Q: The target is a nucleotidyltransferase domain-containing protein from Rubrivirga.

Its sequence: MSTHADPAEDPLVRPLVAQIVAEFDPLRVVLFGSRAAGTARPDSDVDLLVVMPDGTPRRRAMVEIGARLPRPGVGIDLLVTTPAVLAQHGDNPGLVYREILRTGRTLYDAKAAPLLARAVL

The starting nanobody: DVQLVESGGGLVQAGGSLRVSCAASGRTSSISAMGWFRQAPGKEREFVAAIDWDFGVTYYADSVKGRFTISRDSAKNTVYLQMNSLKPEDTAVYYCAAQRVSGGNNIDSQEAYNYWGQGTQVTVSS

Structure prediction before any mutation:
């Protein structure tokens, strides 16, 4: 597969991650789908999983984050989860979040943010 | 700047159990996953099990599912591999590995791991 560009530096992706981090303080942002796999076309969606703290109403957070994101000229697929959801569904073979965490590309992690300044900001 | 030290390897009879441990030290805040790989003589190193450090999601190679359990103790920065129902084909050097937060997750691929221990020998006698 073509891997000419680092997804973390993609001008379509980087501003989205920066906005999410600045305004919502997530635990982690993970790119998935074709852009994470290196098979994306220029018009492919940007697929993001955002891990928010426990207690976050996932559906509401998805709407609120989506409303604040800049419009990059392609579609944005946004999923929101929490550590409790991940722990509860760790044994469910159909759980999409488990596969996203296995194969996706972590673009931001609050625990290691000072060590990843280039990858996020 | 992350050091990984394995312990707990040894000789065990087929059908037996063994628990190996891996303690991480140094700049452990950069770790996003830890896992175990193994290499038998004359074979390529292969994935065994991994755990997402923050959320505890676990992954296993098909050959060990149902027999091995990976777990973590966050307070001790330690990952464990409990190996039950051991078979002679489980004989290998077992390596602890850690993935830092980066651009690639592929938790079951050795290329995604940045830090490696020296390995501990597990020998299963028939």

A: All structures and binding outcomes here are computed predictions, not measurements.

Q: What happens in the first trial, with binder edits S30->I in CDR1 and V101->M in CDR3?

A: A large predicted loss, so the starting nanobody remains the working design. S30 only grazes target A112, while V101 rests against target D109, A112 and L116. The variant cannot be placed reliably. Methionine may be too long for valine's space, but the two edits are not separated.

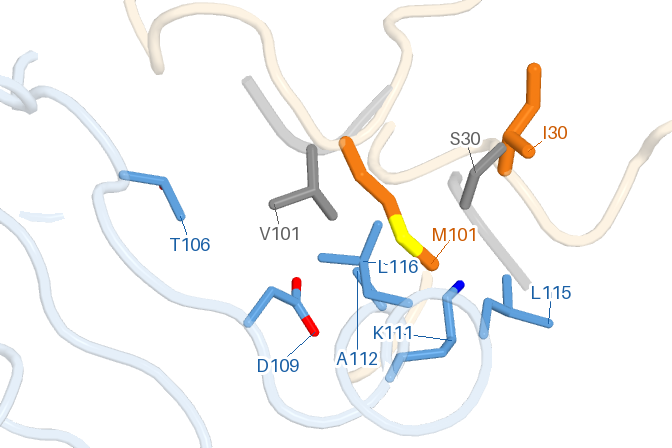
S30->I and V101->M near target D109, A112 and L116, with old side chains gray, new ones orange and target residues blue. Here and below, any dashes link polar atoms that lie close in one sampled model; a bond that most other predictions lack is treated as absent in the text.

Q: And D52->Q with T58->V, both in CDR2?

A: This is a predicted loss, with an uncertain binding position. D52 forms a salt bridge with target R28, which neutral glutamine cannot reproduce. T58 hydrogen-bonds to target R98 through its backbone, so its side chain's role is less clear.

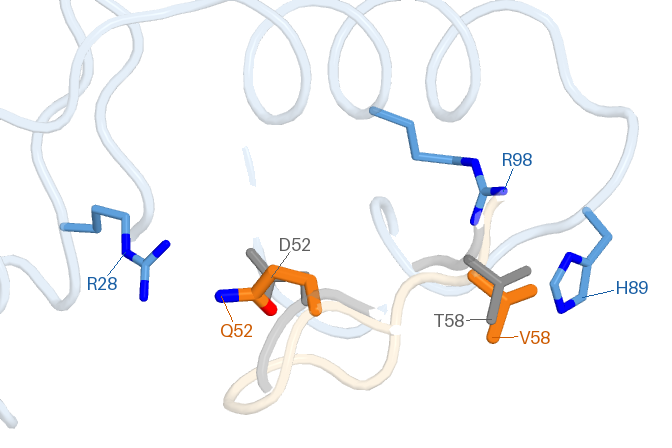
D52->Q and T58->V beside target R28, H89 and R98.

Q: How about F55->E in CDR2 and G104->E in CDR3?

A: The predicted loss is large, and no dependable complex emerges. F55 lies against target R28, V51, P83 and L86, a mostly hydrophobic patch where burying a carboxylate is probably costly. Binder G104 only brushes target G104 and R105, though replacing glycine could also strain the loop.

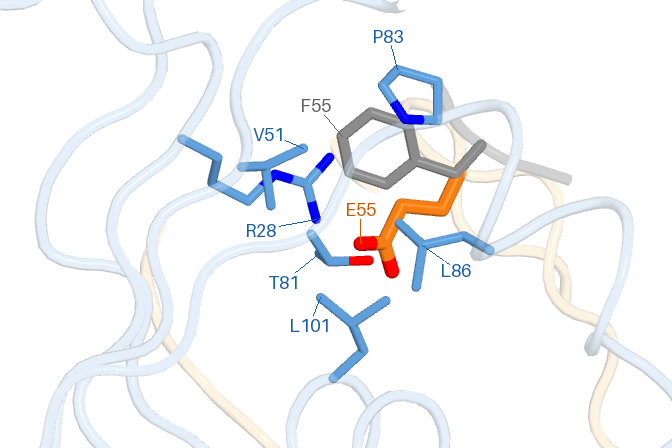
F55->E, laid onto the earlier design's pose, among target R28, V51, P83 and L86.

Q: What do D52->Y and Y59->L do in CDR2?

A: They bring a large predicted loss and leave the placement unresolved. Tyrosine at 52 removes the charge that pairs with target R28. Y59 lies along target R98 and R102 and hydrogen-bonds to the R98 backbone, which leucine's side chain cannot do.

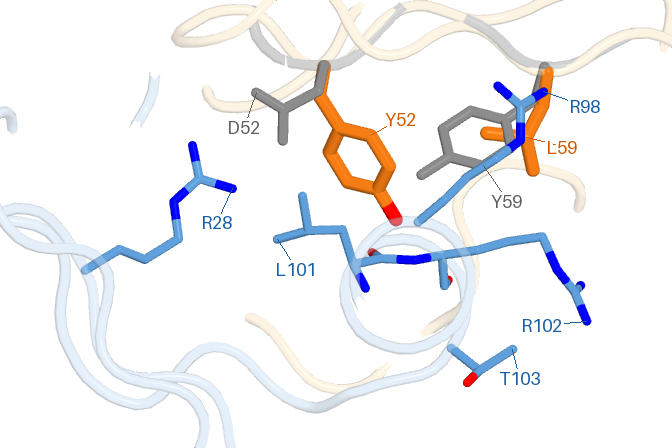
D52->Y and Y59->L, laid onto the earlier design's pose, with target R28, R98 and R102.

Q: And F55->Y with G103->R in CDR3?

A: A predicted loss, without a trustworthy pose. Tyrosine keeps the ring but may push a hydroxyl into the patch around target V51 and L86. G103 skims target R105 and T106, so arginine there might add crowding and charge repulsion.

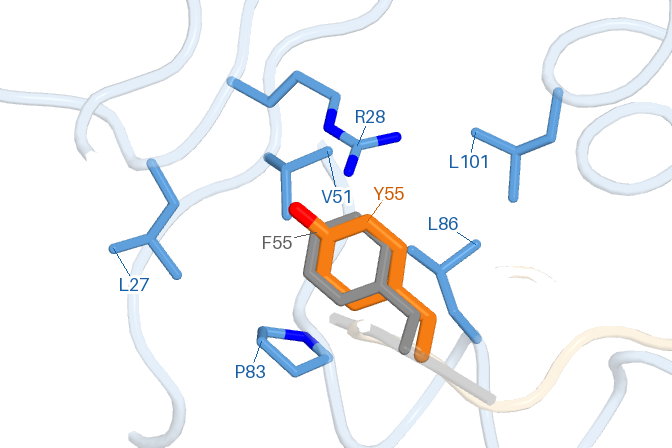
F55->Y among target R28, V51, P83 and L86.

Q: What about S102->G and N105->P in CDR3?

A: The pair gives a predicted gain and enters the working design. S102 hardly reaches target T106 and L116, whereas G102 makes a backbone-to-backbone hydrogen bond with T106. P105 gives up asparagine's backbone bond to target G104 and instead sits against target A36 and G104.

Elsewhere, binder S29 gains a backbone bond to target K111, and binder N106 gains one to target T103. Glycine's freedom and proline's rigidity may together fit the loop to the target's strand.

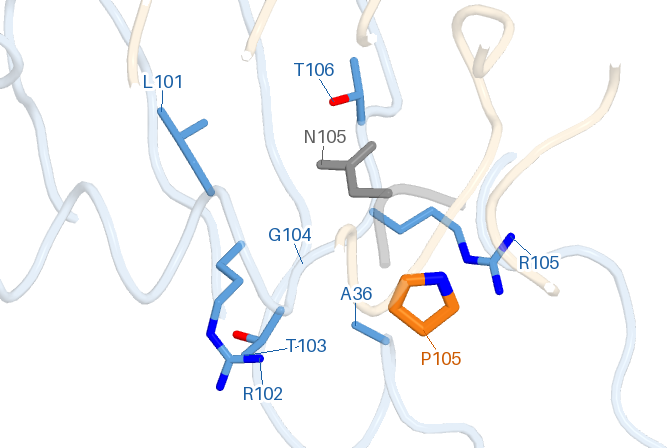
N105->P near target A36, G104 and T106.

Q: How do G104->D and P105->G fare in that loop?

A: They produce a large predicted loss. D104 gains a salt bridge with target R105, but G105 loses proline's packing. The backbone bonds from binder G102 to target T106, and from binder N106 to target R102 and T103, also disappear. A new charge pair apparently cannot make up for a loosened loop.

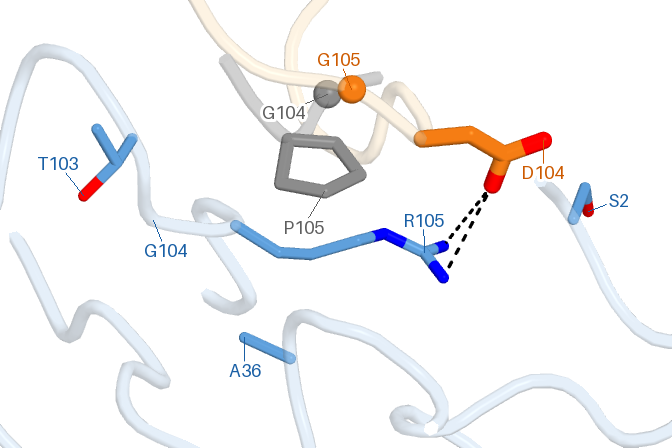
G104->D and P105->G beside target A36, G104 and R105.

Q: And V101->F with D108->P, also in CDR3?

A: Again a large predicted loss, with no reliable arrangement. V101 contacts target D109, where a ring may not fit. Proline removes D108's salt bridge with target R102 and could also distort the backbone.

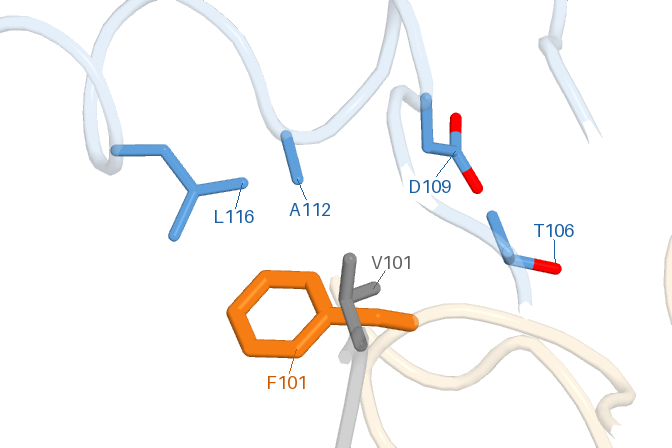
V101->F near target T106, D109, A112 and L116.

Q: What follows from G102->R and N106->F?

A: The predictions show a large loss and cannot settle where the binder sits. Both original residues bond backbone to backbone, G102 with target T106 and N106 with target R102 and T103. Bulky replacements may prevent that close approach.

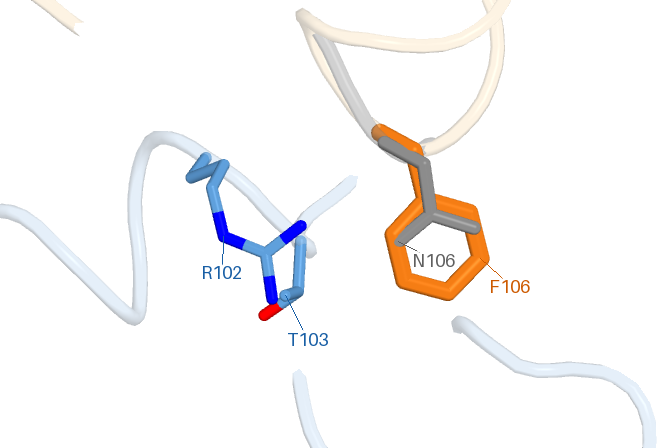
N106->F beside target R102 and T103.

Q: How about S29->D in CDR1 with P105->L?

A: That is a large predicted loss. Position 29 loses its backbone bond to target K111, and L105 leans on target R105 instead of A36 and G104. Binder N106 loses its bond to target T103, suggesting a shifted loop, although binder V57 gains contact with target L86.

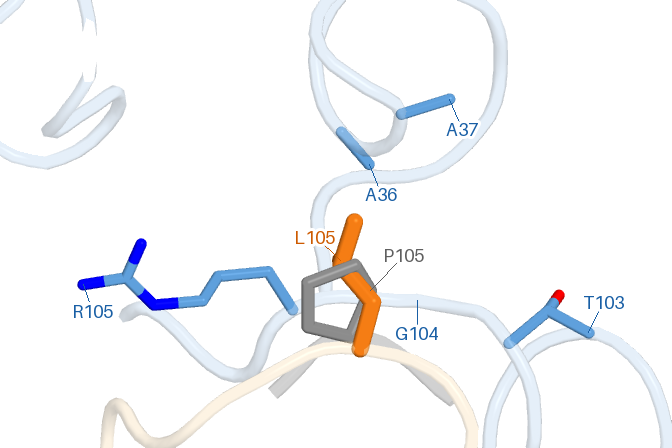
P105->L near target A36, G104 and R105.

Q: And D52->S with P105->Y?

A: Another large predicted loss, with the placement in doubt. Serine cannot keep the salt bridge to target R28, and tyrosine may be too big for proline's spot by target A36 and G104. Either could be responsible.

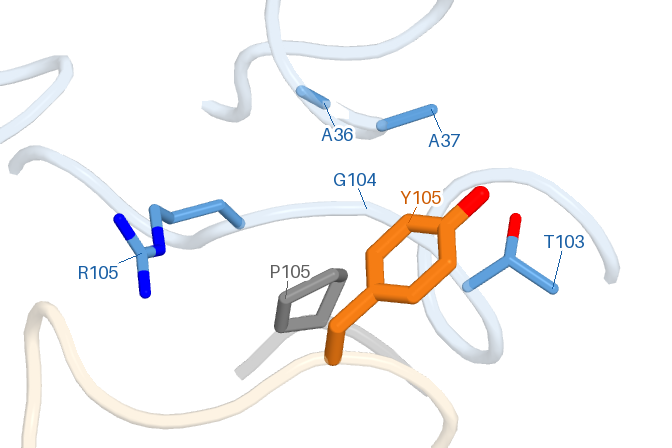
P105->Y near target A36, G104 and R105.

Q: What about I31->V in CDR1 and V57->L in CDR2?

A: The prediction is essentially unchanged, and neither edit is kept. L57 retains contact with target R98 and reaches L86, while binder V101 picks up target Y108. Against that, position 31 loses its backbone bond to target K111, and binder N106 loses its own to target R102. These changes may cancel.

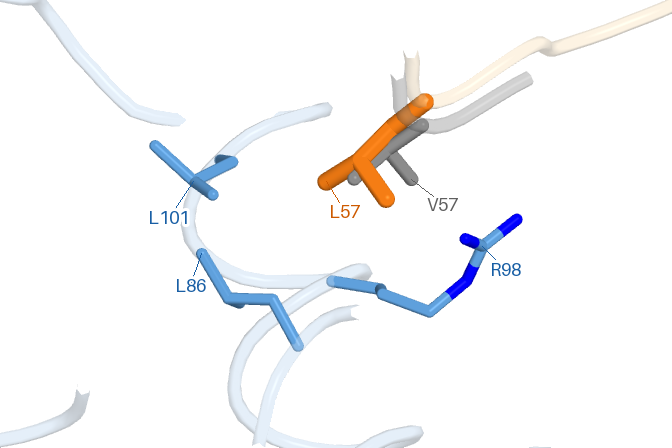
V57->L among target L86, R98 and L101.

Q: How does S29->A do alongside I107->L in CDR3?

A: A predicted gain, and both join the working design. A29 keeps the backbone bond to target K111, and L107 keeps isoleucine's backbone bond and packing with target R102. Binder V101 gains contact with target Y108, but that also occurs in the previous trial, so the contacts do not clearly explain the gain.

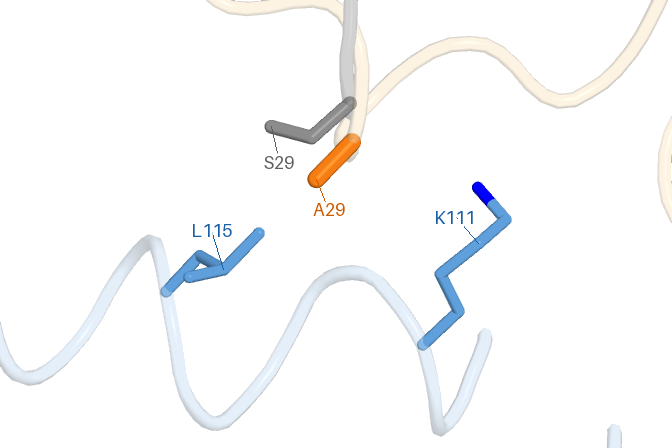
S29->A beside target K111 and L115.

Q: And D54->S in CDR2 with D108->N?

A: These give a predicted gain and are carried forward. D54 forms salt bridges with target R28 and K111 but sits close to the negative target D109. S54 hydrogen-bonds to D109 instead. N108 trades a salt bridge with target R102 for a hydrogen bond and packing, while binder V101 loses contact with target D109. Relief of repulsion may outweigh the lost bridges, but neither edit is tested alone.

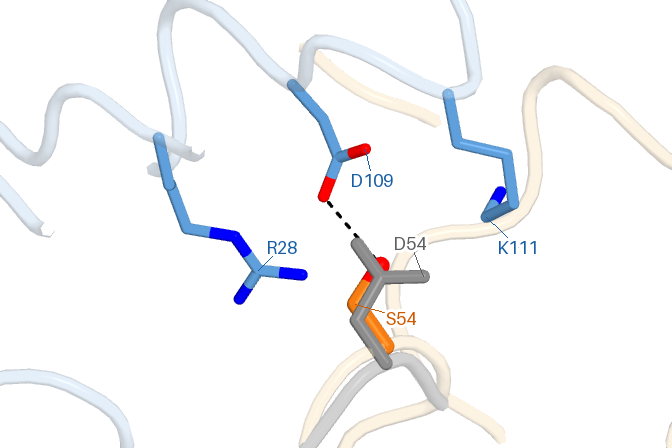
D54->S among target R28, D109 and K111.

Q: What happens with P105->N and L107->I?

A: A large predicted loss follows, with no convincing pose. P105 rests on target A36, and L107 holds target R102 through packing and a backbone bond. Both edits restore residues that contact the target in the starting design, so their effect probably depends on the surrounding sequence.

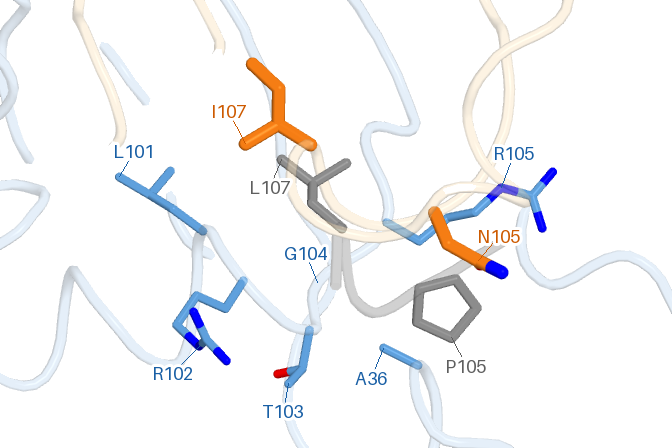
P105->N and L107->I near target A36, R102 and G104.

Q: Which design is best overall?

A: The working design carrying S29->A, D54->S, S102->G, N105->P, I107->L and D108->N. It shows a large predicted gain over the start, with a confidently modelled interface.

Its sequence: DVQLVESGGGLVQAGGSLRVSCAASGRTASISAMGWFRQAPGKEREFVAAIDWSFGVTYYADSVKGRFTISRDSAKNTVYLQMNSLKPEDTAVYYCAAQRVGGGPNLNSQEAYNYWGQGTQVTVSS

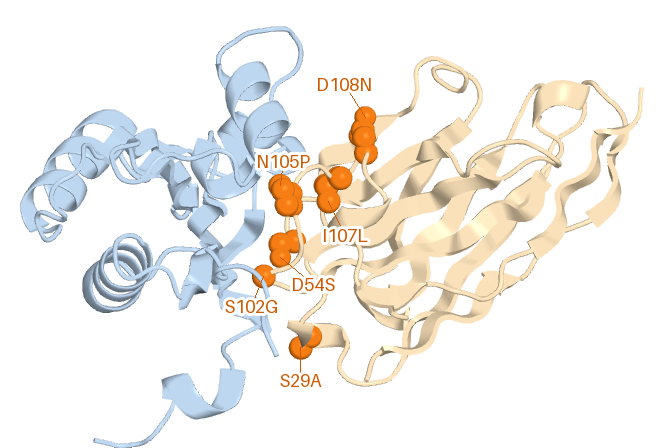
The final complex, with the target pale blue, the binder pale orange and side chains that differ from the start as orange spheres.

Q: What does this target want from a binder?

A: In CDR2, the predictions favor an acid at 52 for target R28, a small neutral hydrogen-bonding residue at 54 for target D109, and phenylalanine at 55 for the patch around target V51, P83 and L86. Tyrosine at 59 suits target R98 and R102.

In CDR3, they favor compact valine at 101 against target T106 and Y108, glycine at 102 and proline at 105. Binder G102, N106 and L107 pair their backbones with the target's, while leucine at 107 and asparagine at 108 lie against target R102.

They disfavor removing the charge at 52, adding polarity at 55, enlarging 101, 102 or 106, and replacing P105. Because the edits come in pairs, each preference is an inference, but close backbone fit appears to matter more than extra salt bridges.